# Fitting a minibinder around a sulfur carrier's tyrosine

A tyrosine sits on a loop of the molybdopterin synthase sulfur carrier subunit from an unclassified alphaproteobacterium, with a glycine beside it and an arginine nearby. This protein is our target, and a 78-residue minibinder meets it with its second and fourth helices.

Target sequence: MNITIQFYGAFRKLGSSQRITCESPSSIAQIKSVLSSILGEGHKALIKDSVMANDTDILPNDYILMKDCTLSILPPVCGG

Starting binder: NKSLREMMEEYFKENGPSIKTQLEFVSQMEDRFDEMSRARLEELKREAEEIIADKKASKALKQNAKLFLGVVESALAQ

Predicted complex (target, then binder):
């Protein structure tokens, strides 16, 4: 399963997007784990707390992906 | 000057309130951050926080404000 992740906010310093390959099915949490391995351990906290979305929904960490798609990753909201 | 809420509402009126539209709005605003003063960015941050706290604001408007808050806070941290 091929996933394209588009970067927003603080993620833009790391590129415009990242393509990953993973097993089908995979959770958003598993996608974040793969992304952390690619981008490096220094970004693990940013990725862990990030917001992940598709065109229709904000996706929780336990959301299951079944097929190729495009996602967007955004920085977490700091406590206000 | 238009407020953040007015800009979002106008954008939604033309394009609908979908997550795709919210991401497009955030991206377009983020592309313009380099042209904005720090004071303007702080004002936009405060406006996003006000939308999020507003019990009368629509779910789509609050959600877009949360996405926007994340990117504007990243810009202010630089």
């Amino acid at each position: 399963m091929n996933i394209t992740i588009q970067f927003y906010g603080a993620f833009r310093k790391l590129g415009s997007s990242q393509r990953i390959t993973c097993e089908s099915p995979s959770s958003i949490a598993q996608i974040k784990s793969v992304l952390s391995s690619i981008l490096g351990e220094g970004h693990k906290a940013l990725i862990k707390d990030s917001v992940m979305a598709n065109d229709t929904d904000i996706l929780p960490n336990d959301y299951i992906l079944m097929k190729d798609c495009t996602l967007s990753i955004l920085p977490p909201v700091c406590g206000g | 000057n238009k407020s953040l809420r007015e800009m979002m509402e106008e954008y939604f009126k033309e394009n609908g309130p979908s997550i795709k539209t919210q991401l497009e709005f955030v991206s377009q605003m983020e592309d313009r951050f380099d042209e904005m003063s720090r004071a303007r960015l702080e004002e936009l941050k405060r406006e996003a926080e006000e939308i999020i706290a507003d019990k009368k604001a629509s779910k789509a408007l609050k959600q877009n404000a949360k996405l926007f808050l994340g990117v504007v806070e990243s810009a202010l941290a630089q």

Nothing here is measured in a lab: structures and outcomes alike are computed predictions. Each variant is built on the best design so far and compared with it.

## Facing the tyrosine loop

Does predicted binding drop after Ser74→Gln? Yes, sharply. The binder's Ser74 rests against the target's Gly9 and Ala10, and with glutamine the complex cannot be modelled reliably. A longer side chain may not fit so near the target's backbone.

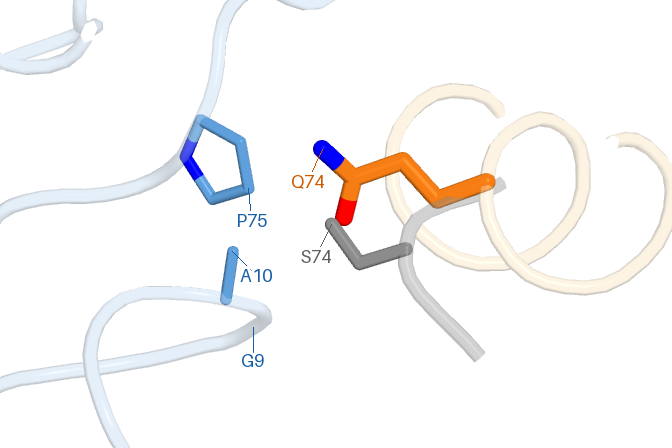
Ser74→Gln, with the old side chain gray, the new one orange, and target Gly9, Ala10 and Pro75 blue. Each close-up shows one of several predicted models, with close polar atoms joined by dashes; the text counts only contacts that most of the models share.

What affinity change is expected from Ser74→Phe? A large decrease. The ring reaches target Ala10 but loses Gly9. Binder Ser27 also loses its hydrogen bond to target Arg12, and binder Leu69 leaves target Val77, suggesting that bulk here disturbs the wider interface.

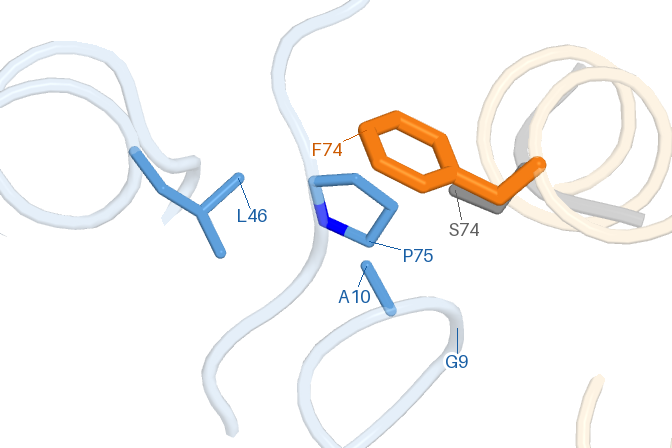
Ser74→Phe beside target Gly9, Ala10, Leu46 and Pro75.

Does Lys20→Ser/Glu30→Thr/Ser74→Tyr enhance, reduce or preserve modelled affinity? It reduces it, and the binder shifts. Position 20 gives up its backbone hydrogen bond with target Asp55 and only grazes Tyr8. Position 30 trades target Gly9 and Arg12 for Cys78, while position 74 moves to target Pro76 and Val77. A new salt bridge from binder Glu24 to target Arg12 apparently cannot compensate, though no single swap can be blamed.

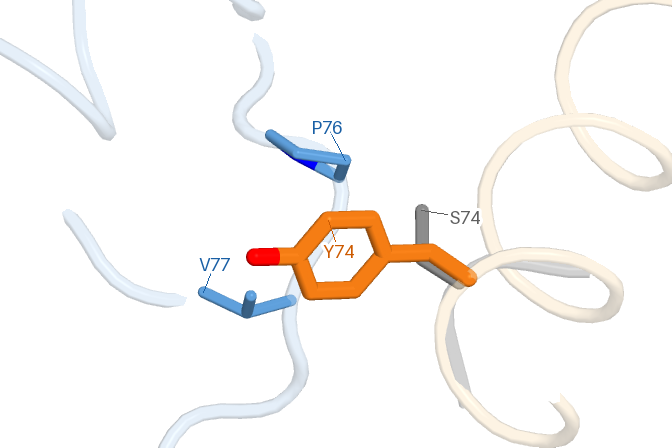
Ser74→Tyr near target Pro76 and Val77, with the old binder laid onto the new pose.

## Behind the contact face

Is Val72→Leu predicted to harm binding? No, it is about neutral. Neither side chain touches the target consistently. The hydrogen bond from binder Ser27 to target Arg12 disappears, which hints that it is dispensable. The starting design stays in place.

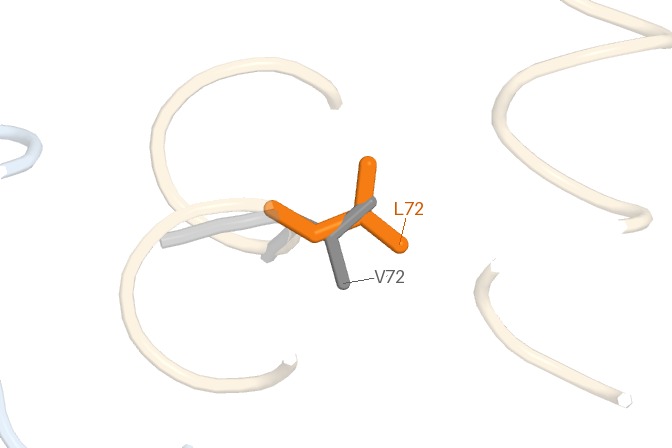
Val72→Leu, with no target residue close enough to draw.

Does computed binding weaken after Glu6→Ala/Asn64→Leu? No, it strengthens, and this becomes the best design so far. Neither position has a steady target contact before or after. Elsewhere, binder Val71 gains target Pro75, and binder Ser27 loses its bond to target Arg12. Alanine and leucine both favor helices and might steady the fold, but the contacts don't show which swap matters.

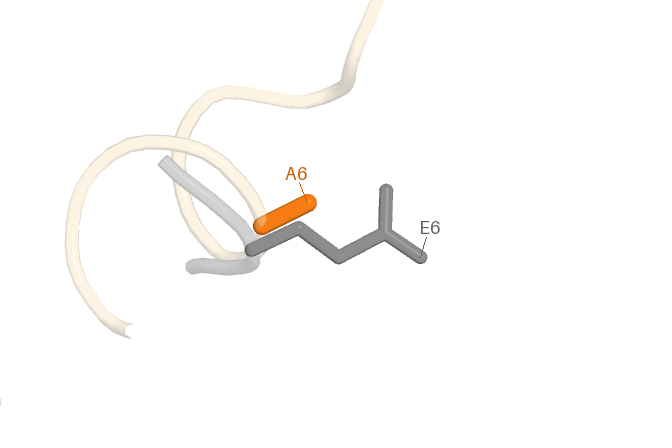
Glu6→Ala, with no target residue within drawing range.

## Beside the target's arginine

How is affinity expected to move with Ser27→Arg? It rises, and the swap is carried forward. Serine only brushes the target's Tyr8 and Arg12, whereas arginine lies against Tyr8 and hydrogen-bonds to the backbone of target Phe7. Its long reach seems to outweigh the cost of bringing a positive charge near Arg12.

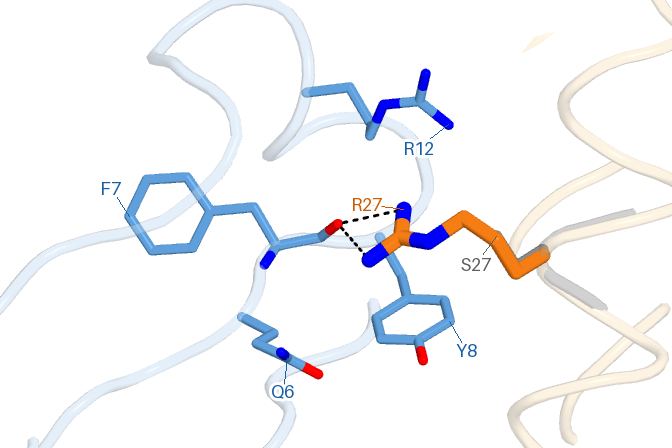
Ser27→Arg among target Gln6, Phe7, Tyr8 and Arg12.

## Along the target's tail

Is Met36→Phe/Glu73→Gln enhancing, reducing or neutral for predicted affinity? Neutral, so it is set aside. Binder position 36 lies in a loop with no lasting target contact. On helix 4, glutamine touches target Cys78 and hydrogen-bonds to its backbone as glutamate does, so that bond appears not to need a charge.

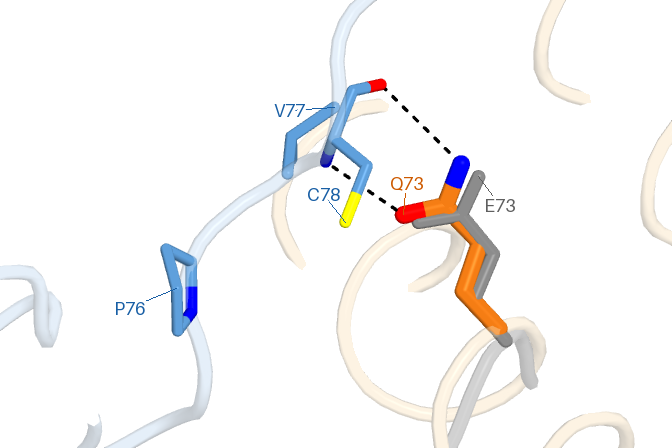
Glu73→Gln beside target Pro76, Val77 and Cys78.

Does Asn1→Asp/Glu73→Gln hurt modelled binding? No, it makes little difference and is not kept. The binder's first residue stays clear of the target in either form. Gln73 retains the hydrogen bond to target Cys78, although it no longer nestles against that residue.

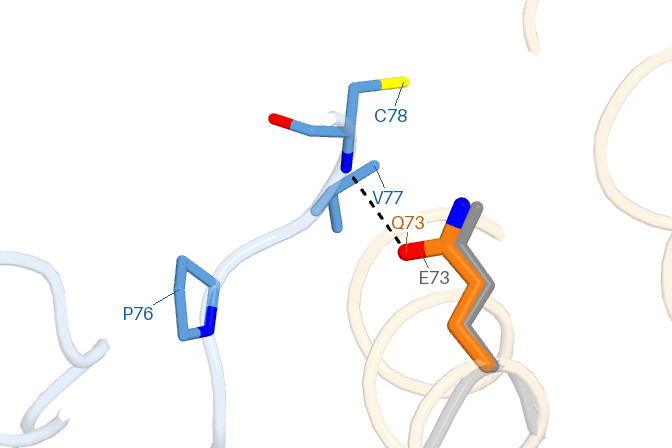
Glu73→Gln in this pairing, with target Pro76, Val77 and Cys78.

## Across the central face

Does predicted binding fall after Ile19→Leu/Glu49→Lys/Leu67→Phe? Yes, steeply. Binder Ile19 lies along the target loop from Asp55 to Ile58, and leucine loses Ile58. Binder Phe67 picks up that residue while keeping target Leu74, and position 49 remains outside the interface.

Binder Leu23 gains a backbone hydrogen bond to target Tyr8 but loses Ser72, and binder Val71 leaves target Pro75. Shape may matter here as much as hydrophobicity, though the three swaps cannot be separated.

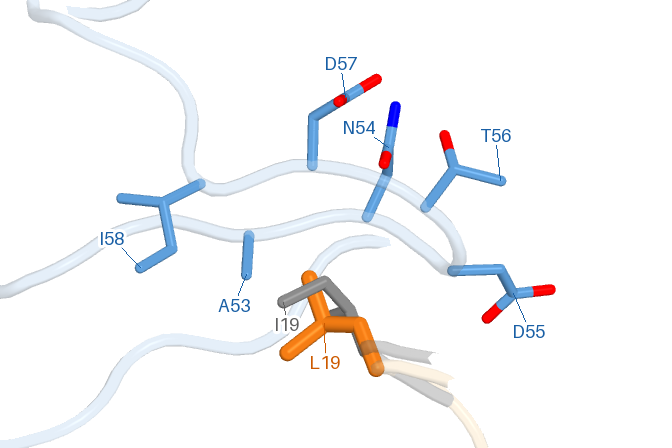
Ile19→Leu against the target stretch from Ala53 to Ile58.

What is Glu30→Val expected to do to affinity? Lower it greatly. The binder's glutamate hydrogen-bonds to the backbone of target Gly9 and lies against Arg12, forming a salt bridge. Valine yields no trustworthy arrangement of the complex, plausibly because a short, nonpolar side chain can make neither polar link.

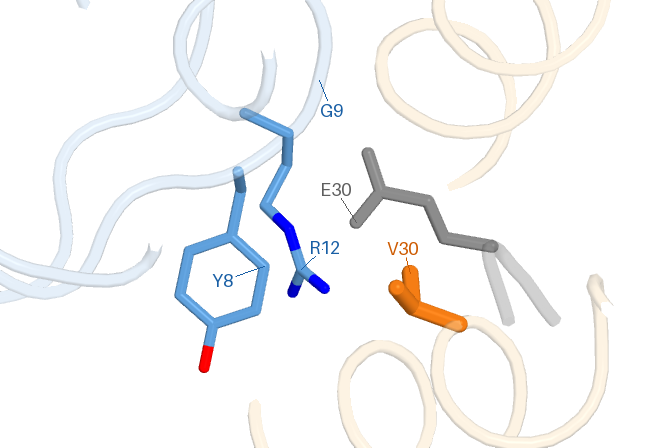
Glu30→Val near target Tyr8, Gly9 and Arg12.

Does Ile19→Thr/Leu67→Arg raise computed affinity, lower it or leave it alone? It lowers it. Threonine adds a hydrogen bond to the backbone of target Thr56 but loses Ile58. Arginine keeps target Leu74 and reaches Val51. Polar groups probably suit these greasy neighbors poorly, although either swap could be responsible.

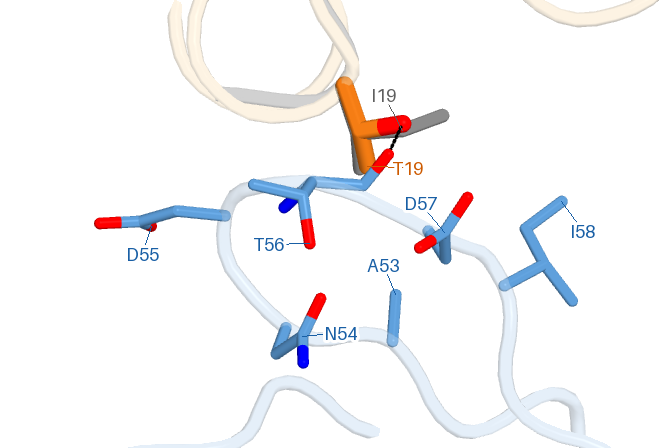
Ile19→Thr alongside target residues Ala53 through Ile58.

## Where helix 4 meets the tail

Is Gly70→Met/Val71→Met damaging to predicted binding? Yes, severely. Binder Gly70 skims the target's Pro75, Pro76 and Val77, while binder Val71 sits against target Tyr8, Gly9 and Pro75. With two methionines, the binder's placement becomes uncertain. Crowding by one or both is a reasonable guess.

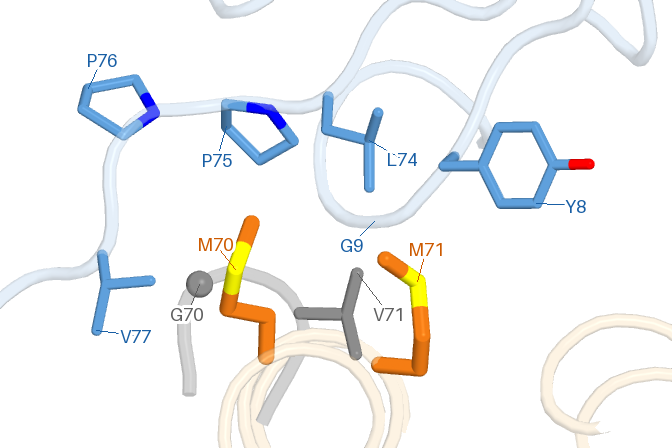
Gly70→Met/Val71→Met near target Tyr8, Gly9 and Leu74 through Val77.

Does modelled binding decline with Glu73→Gln alone? No, it stays level, and the best design so far is unchanged. This time glutamine only brushes target Pro76, Val77 and Cys78, without the backbone hydrogen bond. That bond may therefore contribute little.

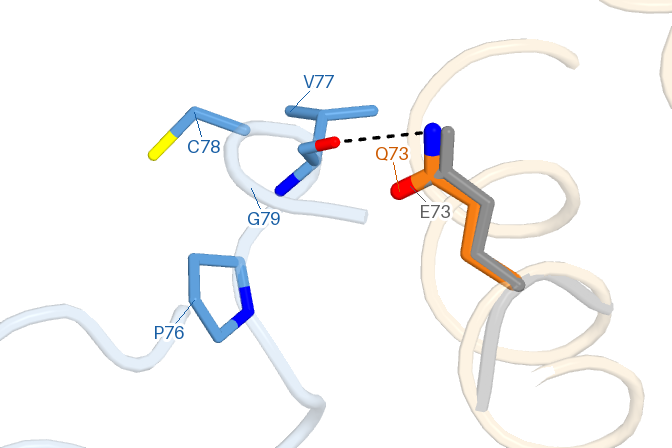
Glu73→Gln with target Pro76, Val77, Cys78 and Gly79.

## Between the tyrosine and the strands

What change in affinity is predicted for Leu23→Phe? A large loss. Like leucine, the ring touches target Tyr8, Ser72 and Leu74, and it adds Ala53. However, binder Val71 trades target Pro75 for Leu74, and binder Gln78 loses target Lys13. The bigger side chain seems to fit at the expense of helix 4.

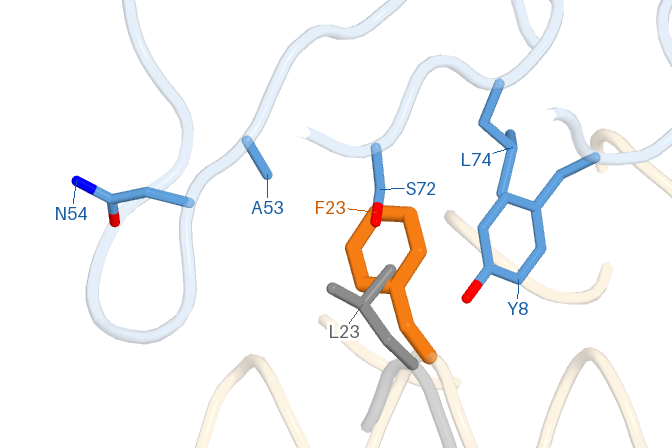
Leu23→Phe among target Tyr8, Ala53, Asn54, Ser72 and Leu74.

Is Ile19→Trp/Leu23→Ala/Ser74→Leu favorable, unfavorable or neutral for expected affinity? Strongly unfavorable, with no dependable model of the complex. The variant adds bulk against the target's Asp55 loop, trims the side chain facing target Tyr8, and enlarges the one beside target Gly9. Any of these could spoil the fit.

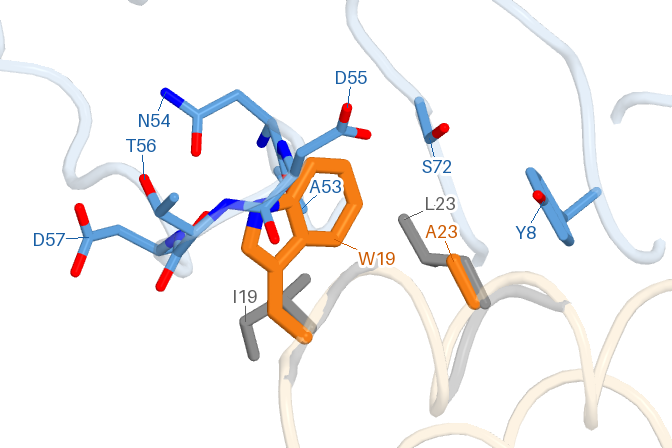
Ile19→Trp/Leu23→Ala laid onto the earlier design's pose, near target Tyr8, Ala53 through Asp57, and Ser72.

## Helix 3 and the rim

Is Lys45→Glu/Glu47→Asp/Glu73→Gln harmful to computed binding? No, it helps, and all three swaps are kept. Binder positions 45 and 47 sit on helix 3 with no stable target contact before or after, and Gln73 preserves the packing and backbone hydrogen bond at target Cys78. Since Glu73→Gln alone is neutral, the gain probably involves helix 3, but the contacts do not explain it.

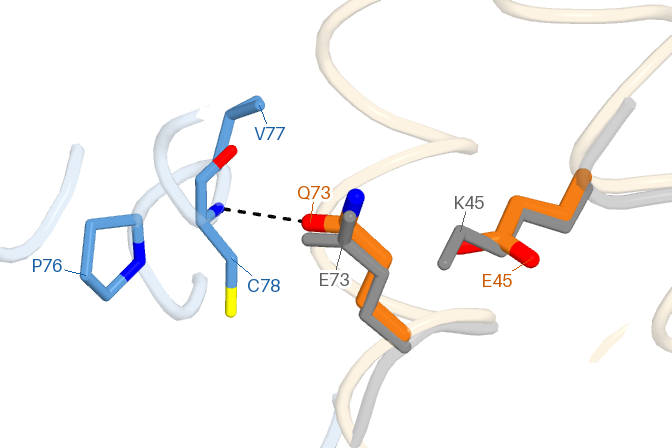
Glu73→Gln and Lys45→Glu, with target Pro76, Val77 and Cys78.

## What this target wants

The best design overall carries Glu6→Ala/Ser27→Arg/Lys45→Glu/Glu47→Asp/Asn64→Leu/Glu73→Gln. It is predicted to bind far better than the starting design, and its interface is modelled with confidence.

Final binder: NKSLRAMMEEYFKENGPSIKTQLEFVRQMEDRFDEMSRARLEELERDAEEIIADKKASKALKQLAKLFLGVVQSALAQ

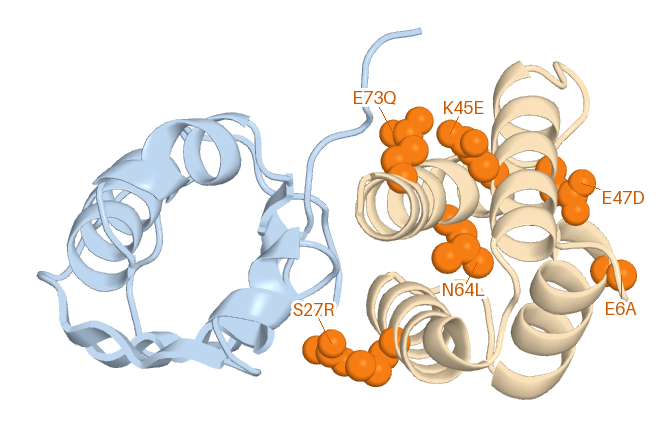
The whole final complex, with the target pale blue, the binder pale orange, and side chains that differ from the start as orange spheres.

On helix 2, the predictions favor medium-sized aliphatic side chains at one end: Ile19 along the target's Asp55 to Ile58 loop, and Leu23 against target Tyr8, Ser72 and Leu74. Binder Lys20 adds a backbone hydrogen bond with target Asp55. Further along, they favor charged residues, with Arg27 reaching target Tyr8 and the Phe7 backbone, and binder Glu30 and Asp31 pairing with target Arg12.

On helix 4, they favor keeping Leu67 against target Ile58 and Leu74, and compact residues at binder positions 70, 71 and 74. The evidence for 67, 70 and 71 comes only from combined swaps. Position 73 accepts either glutamate or glutamine, and changes away from the interface can also help.

The clearest things to avoid, by these predictions, are a bulky side chain at binder position 74, phenylalanine at 23, and trading the acid at 30 for a small nonpolar residue.